A tyrosine sits amid the lysines, arginines and glutamates of one helical face of our target, a nucleotidyltransferase substrate binding protein from Aquificota. Across from it lies an 87-residue helical minibinder.

Target sequence: MAYRERFLKKLDQTKRAFEKLKEIENLKDELDEEILYEVAAKRFEYTFETLWKTLKLYLQKQGIECNSPLRCFKEFYKIAKLNPKYEEHVPKIIRLRNEVVHIYDFQTAKFIYDNLEKVVIPVFQEILNKLRQEDLP

Starting binder: SEAEENERNRKKLKYLVLLIGAAVEVGDADIAKEDVGEYKRRFEKLVREAKYLPPKLVAIAEDNLRMAEEIIKEHEEEEAEEEKENQ

In silico complex, binder last:
């Protein structure tokens, strides 16, 4: 009961963060580039943070402990049968998150923004689709 | 110029509205506690220093900040209830 409630709450938080991240394309004509990139980078951080915590809860139920984003993403990809094309993007996404945490600047935000459509969004979407379709214990 | 200053302040306010709104929409209490507190500080500074801010954006920011406070309060109440159940 407590596990299922925590998992569904975190999954729902991740889905809401992801919807806001996808809405960045709607803002591109309303904001200066500097602001657009910063909002995009922050929404990426929120989605990434909630997603890996959702994976942590999912994996705990499977008997797998992970205490870092890299470990949780790797362990999830081992047990999920995800498209290998998107799996190759996971190291890049981890690097994007690490860069924004350690060296936040305009170029880092721009780099995140430039990778949203082709790298970040497809990977996050596939993971969320898989989590929604999994037969949860 | 005054027009240029007003436009810069409008953009700063729009930025804060978007960031606070995203954090509130997620509904994660840790995000609200850490990030929204800093956004509130920036909003209050902007209100004190700007000669003009669009009233609609001000109202949206204030409403979003109030919702962030509610998210934190609800989480603290949930933690308190869980502690009682575990006793």
């Amino acid at each position: 009961m407590a596990y299922r409630e925590r998992f569904l709450k975190k999954l729902d938080q991740t889905k809401r963060a992801f919807e806001k991240l996808k809405e960045i394309e709607n803002l591109k004509d309303e904001l200066d580039e500097e602001i657009l990139y910063e909002v995009a980078a922050k929404r990426f951080e929120y989605t990434f943070e909630t997603l890996w915590k959702t994976l942590k809860l999912y994996l705990q139920k499977q008997g797998i402990e992970c205490n870092s984003p890299l470990r949780c993403f790797k362990e999830f990809y081992k047990i999920a049968k995800l498209n290998p094309k998107y799996e190759e993007h996971v190291p890049k996404i981890i690097r994007l998150r690490n860069e924004v945490v350690h060296i936040y600047d305009f170029q880092t935000a721009k780099f995140i923004y430039d990778n949203l459509e082709k790298v970040v969004i497809p990977v996050f979407q596939e993971i969320l689709n898989k989590l929604r379709q999994e037969d949860l214990p | 110029s005054e027009a240029e200053e007003n436009e810069r302040n409008r953009k700063k306010l729009k930025y804060l509205v978007l960031l606070i709104g995203a954090a509130v929409e997620v509904g994660d209490a840790d995000i609200a506690k850490e990030d929204v507190g800093e956004y509130k500080r920036r909003f209050e500074k902007l209100v004190r220093e700007a000669k003009y801010l669009p009233p609609k954006l001000v109202a949206i920011a204030e409403d979003n900040l109030r919702m962030a406070e509610e998210i934190i309060k609800e989480h603290e109440e949930e933690e308190a209830e869980e502690e009682k159940e575990n006793q």

Every structure here is a model, and every verdict on binding is a prediction drawn from it, not a measurement. Each trial makes one change to the reference, the best design so far.

## Trial 1: E25Q

Q: Which word fits the predicted binding of E25Q: stronger or weaker?

A: Weaker, by far. The binder's Glu25, in helix 1, lies against the target's Arg16 and Lys20, with a backbone hydrogen bond to Arg16. Glutamine yields no reliable bound arrangement, perhaps because these positive neighbours favor a negative charge.

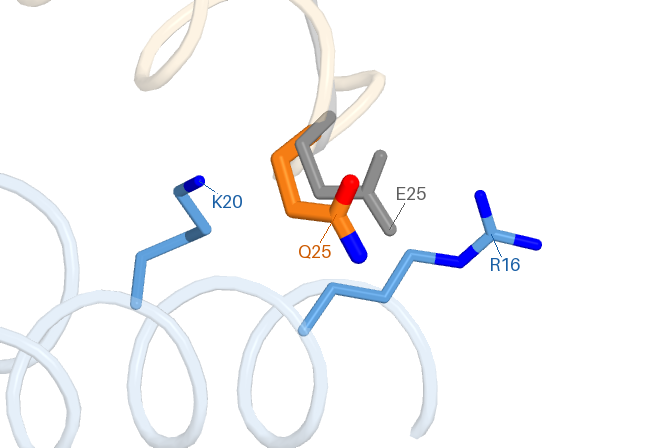
E25Q beside the target's Arg16 and Lys20, with the old side chain gray, the new one orange and target residues blue. Dashes in these pictures mark polar contacts in a single prediction; the text counts only contacts that most of the models share.

## Trial 2: K11Y

Q: Is K11Y predicted to bind worse than the reference?

A: Yes, it is worse. Lys11, in binder helix 1, forms a salt bridge with the target's Asp32. Tyrosine cannot supply that charge, a likely cost, though the variant's placement is uncertain.

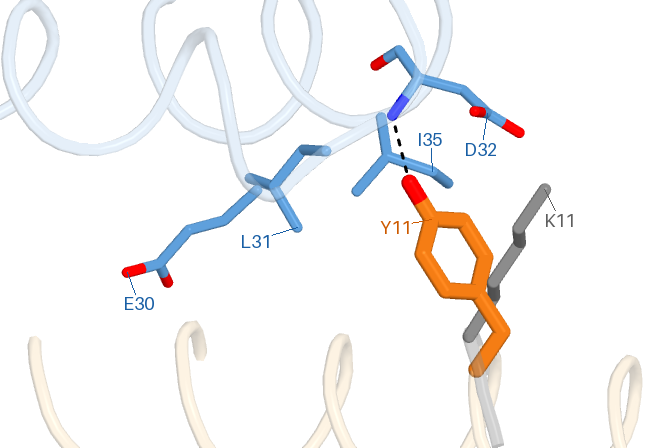
K11Y near the target's Leu31, Asp32 and Ile35.

## Trial 3: D28Q

Q: Suppose we swap in D28Q. Is that an upgrade for predicted binding?

A: No, a steep downgrade. Asp28, in the loop after binder helix 1, pairs with the target's Lys10. Neutral glutamine forfeits that salt bridge, which may be why no convincing complex emerges.

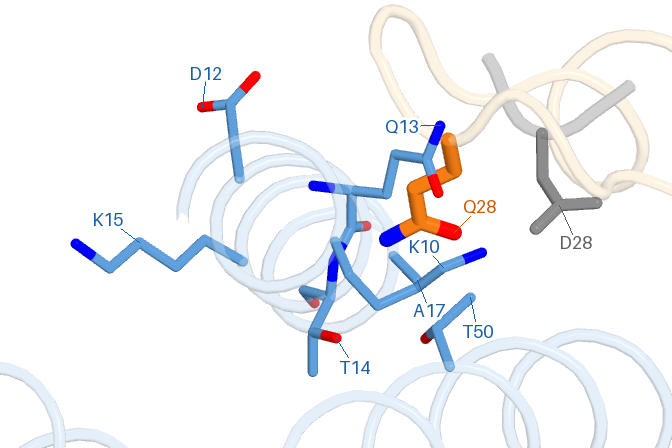
D28Q laid onto the reference's pose, near the target's Lys10, Gln13 and Thr50.

## Trial 4: L19P

Q: If the binder carries L19P, does modelled binding get stronger?

A: No, it weakens sharply. Leu19, in binder helix 1, rests on the target's Val39 and Lys42. With proline the binder finds no clear seat, plausibly because proline both shortens the greasy side chain and disrupts the helix.

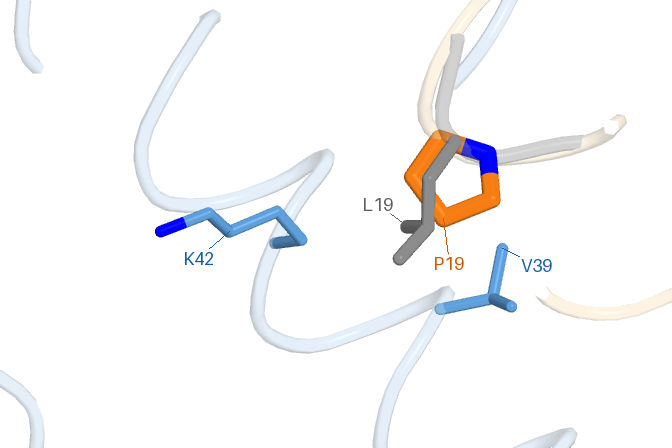
L19P overlaid on the reference's pose, with the target's Val39 and Lys42.

## Trial 5: A23Y

Q: Up, down or flat: predicted binding after A23Y?

A: Far down. Ala23, in binder helix 1, touches the target's Tyr46. The variant cannot be placed with confidence, suggesting there is no room for a ring where a methyl group fits.

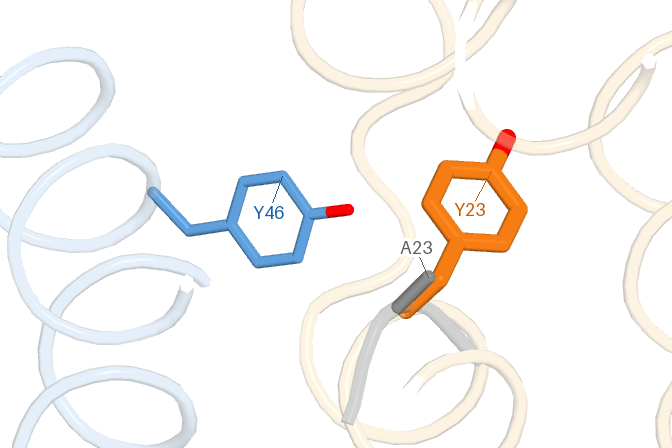
A23Y beside the target's Tyr46.

## Trial 6: D28P

Q: How is D28P expected to change the interaction?

A: It should weaken it greatly. Like glutamine, proline removes the charge that meets the target's Lys10, and the docking is again uncertain. It may also distort the binder's loop.

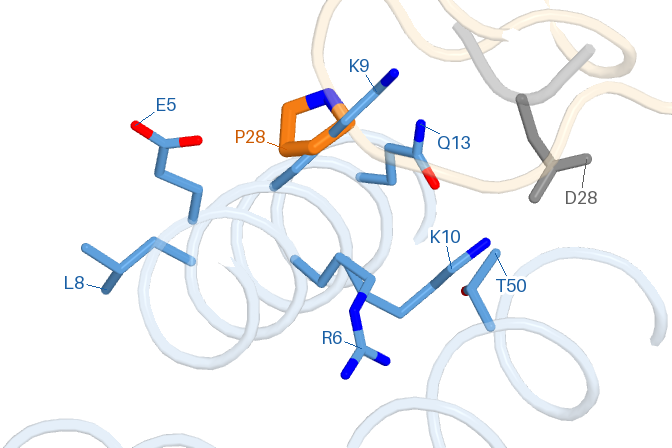
D28P laid onto the reference's pose, near the target's Lys9, Lys10 and Gln13.

## Trial 7: V26L

Q: Stronger or weaker: which describes modelled binding with V26L?

A: Much weaker. Val26 ends binder helix 1, nestling against the target's Ala17 and Tyr46 while its backbone hydrogen-bonds to Arg16. Leucine, also greasy but longer, gives no dependable fit, so shape seems to matter.

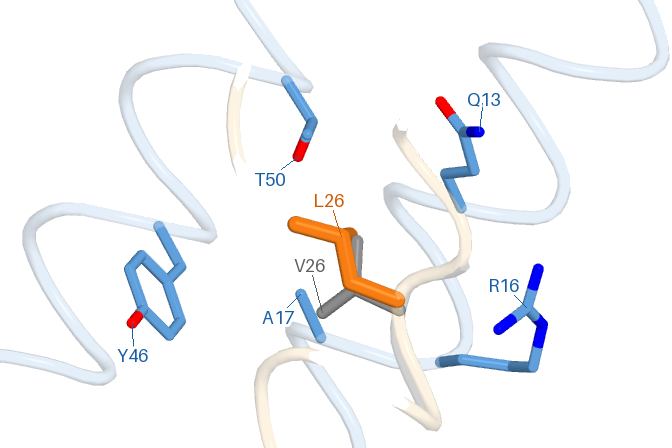
V26L among the target's Arg16, Ala17 and Tyr46.

## Trial 8: V26N

Q: Is V26N worse than the reference in predicted binding?

A: Yes, far worse, with no trustworthy pose. Asparagine is polar and branches farther from the backbone than valine, so it probably fills the space by the target's Ala17 and Tyr46 poorly.

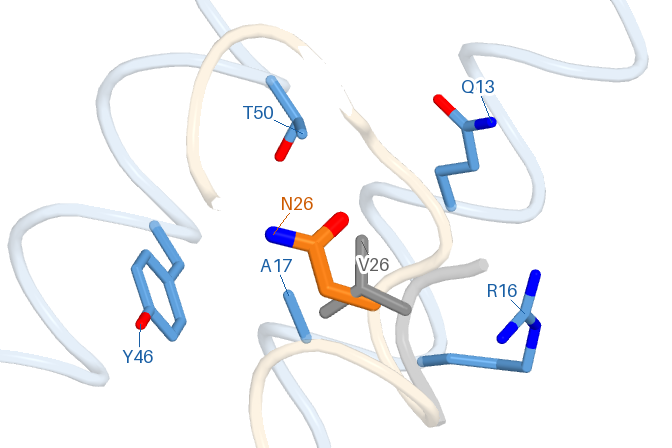
V26N among the target's Arg16, Ala17 and Tyr46.

## Trial 9: A22T

Q: Suppose A22T goes in. Is that a predicted upgrade?

A: Yes, a large one. Ala22, in binder helix 1, touches only the target's Tyr46. Threonine keeps that contact and also leans on the target's Arg43, hydrogen-bonding to it, which likely explains the gain. The binder's Lys11 also reaches the target's Ile35. A22T joins the reference.

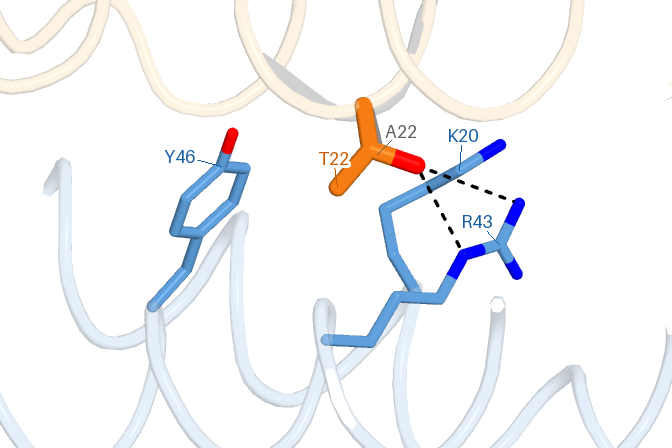
A22T with the target's Lys20, Arg43 and Tyr46.

## Trial 10: V26F

Q: With V26F, does computed binding get stronger?

A: No, it weakens severely. The binder's valine sits against the target's Ala17, where a phenyl ring is presumably too bulky. The model settles on no credible complex.

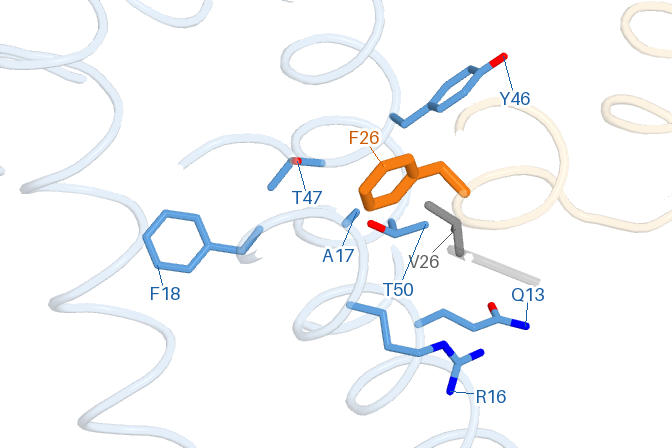
V26F overlaid on the reference's pose, near the target's Arg16, Ala17 and Tyr46.

## Trial 11: K14I

Q: Up, down or flat: modelled binding after K14I?

A: Up. In binder helix 1, both Lys14 and its replacement merely graze the target's Leu31, so the contacts do not explain the gain. K14I is carried forward.

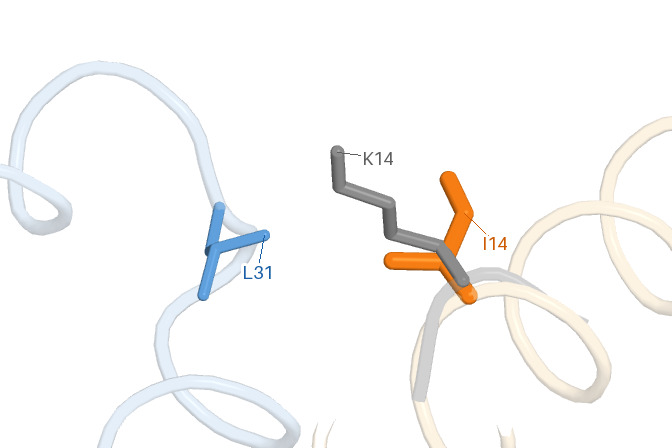
K14I near the target's Leu31.

## Trial 12: I31V

Q: How does I31V change the predicted interaction?

A: It weakens it greatly. Ile31, in binder helix 2, lies against the target's Tyr46, as does the shorter valine. The losses appear elsewhere: the binder's Tyr39 drops its hydrogen bond to Tyr46, and its Lys11 and Glu25 lose packing against the target's Asp32 and Arg16, respectively. The binder may have shifted.

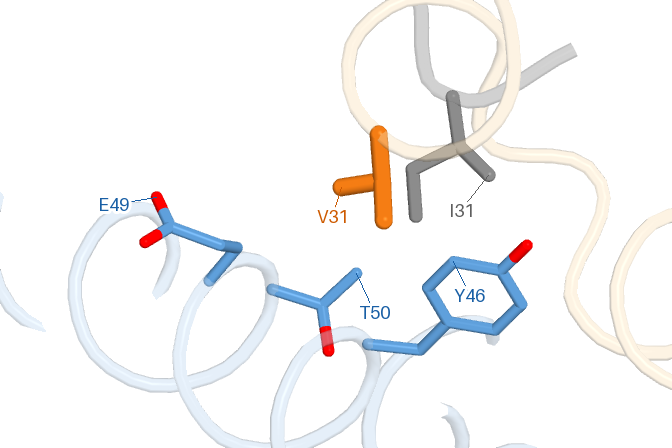
I31V with the target's Tyr46, Glu49 and Thr50.

## Trial 13: Y15A

Q: Pick the word for predicted binding with Y15A: stronger or weaker?

A: Stronger. Tyr15, in binder helix 1, rests on the target's Glu38, whereas alanine meets its Ile35. Glu38 now touches the binder's Leu19 and forms a salt bridge with the binder's Arg42, so removing the ring seems to admit better partners. Y15A enters the reference.

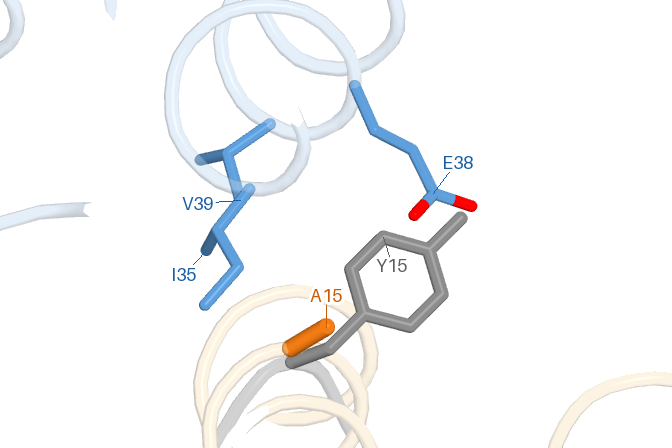
Y15A with the target's Ile35, Glu38 and Val39.

## Trial 14: V26T

Q: Is V26T expected to bind worse than the reference?

A: No, it is about equivalent. Threonine keeps valine's contacts with the target's Arg16 and Ala17, probably because it shares valine's branched shape. The target's Tyr46 loses this residue's packing and its hydrogen bond to the binder's Tyr39, but gains contact with the binder's Ala23. Valine stays.

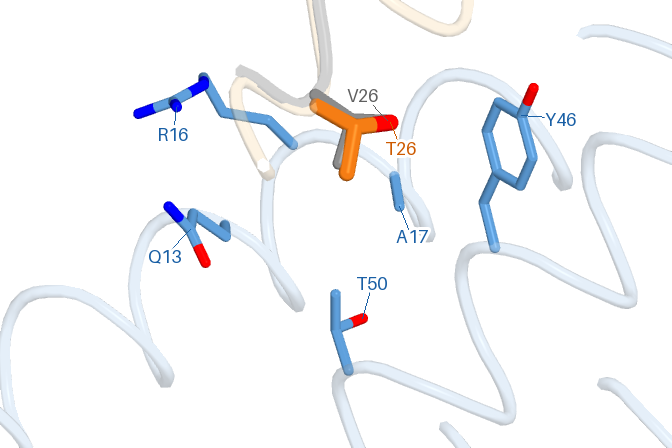
V26T among the target's Arg16, Ala17 and Tyr46.

## Trial 15: I31V

Q: Suppose I31V goes into the reference that now carries Y15A. Is that a predicted upgrade?

A: No, more of a wash. Valine touches the target's Glu49 as well as Tyr46, and the binder's Asp35 settles against the target's Lys42. These gains may offset the binder's Tyr39 again losing its hydrogen bond. Isoleucine stays, but notice how a change's cost can depend on its background.

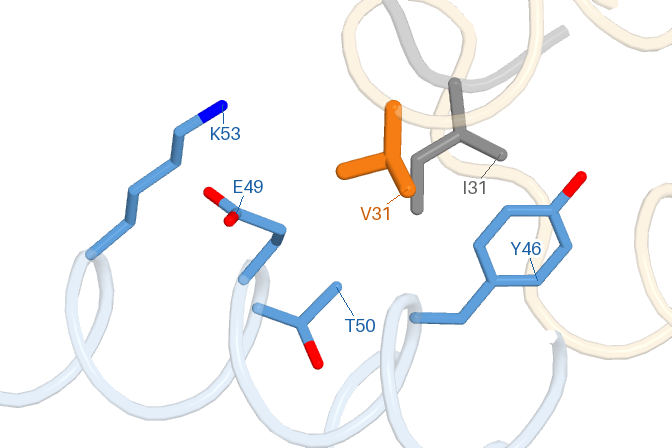
I31V with the target's Tyr46, Glu49 and Lys53.

## Trial 16: V26W

Q: If the binder carries V26W, does predicted binding strengthen?

A: No, it weakens drastically. Tryptophan still meets the target's Tyr46 but loses Ala17 and the backbone bond to Arg16. Hydrogen bonds from the binder's Gly27 and Tyr39 to the target's Gln13 and Tyr46 also vanish, although the binder's Ile31 reaches the target's Glu49. The large ring probably wedges the surfaces apart.

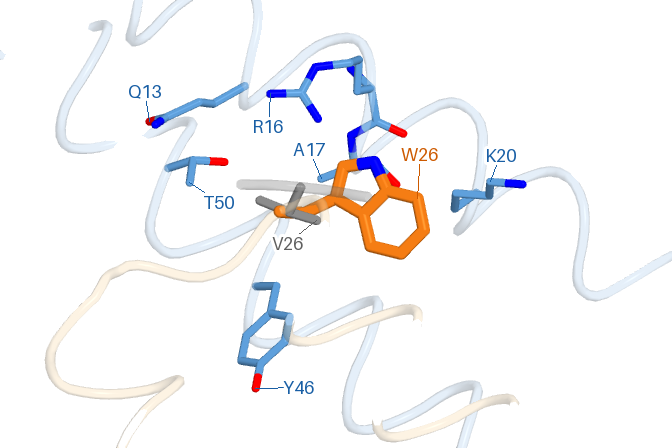
V26W among the target's Gln13, Arg16, Ala17 and Tyr46.

## Trial 17: Y39E

Q: Up, down or flat: computed binding after Y39E?

A: Down. Tyr39, in binder helix 2, hydrogen-bonds to the target's Tyr46, which glutamate hardly reaches. A new contact between the binder's Ala23 and Tyr46 apparently cannot compensate.

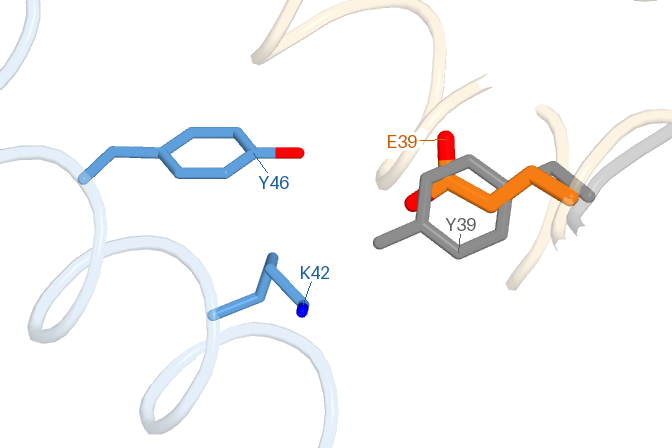
Y39E near the target's Lys42 and Tyr46.

## What this target wants

The best design carries A22T, K14I and Y15A, and is predicted to bind far better than the start.

Final binder: SEAEENERNRKKLIALVLLIGTAVEVGDADIAKEDVGEYKRRFEKLVREAKYLPPKLVAIAEDNLRMAEEIIKEHEEEEAEEEKENQ

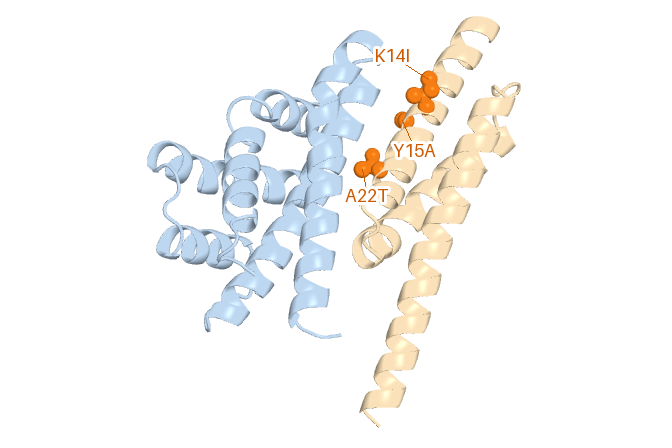
The final complex, with the target pale blue, the binder pale orange and the side chains changed by A22T, K14I and Y15A as orange spheres.

The predictions favor surrounding the target's Tyr46, with packing from the binder's Thr22, Val26 and Ile31 and hydrogen bonds from its Asp35 and Tyr39. Threonine at 22 also engages the target's Arg43, while position 26 suits a small side chain branched near the backbone, valine or threonine. Along binder helix 1, the favored design lays Leu18 and Leu19 over the target's Val39, with alanine at 15 and, for unclear reasons, isoleucine at 14.

Around this core, the predictions favor complementary charges: the binder's Lys11, Glu25, Asp28 and Arg42 facing the target's Asp32, Lys20, Lys10 and Glu38, respectively. They disfavor losing the charge at binder positions 11, 25 or 28, a bulky ring at 23, longer or differently branched side chains at 26, glutamate at 39, and proline at 19 or 28.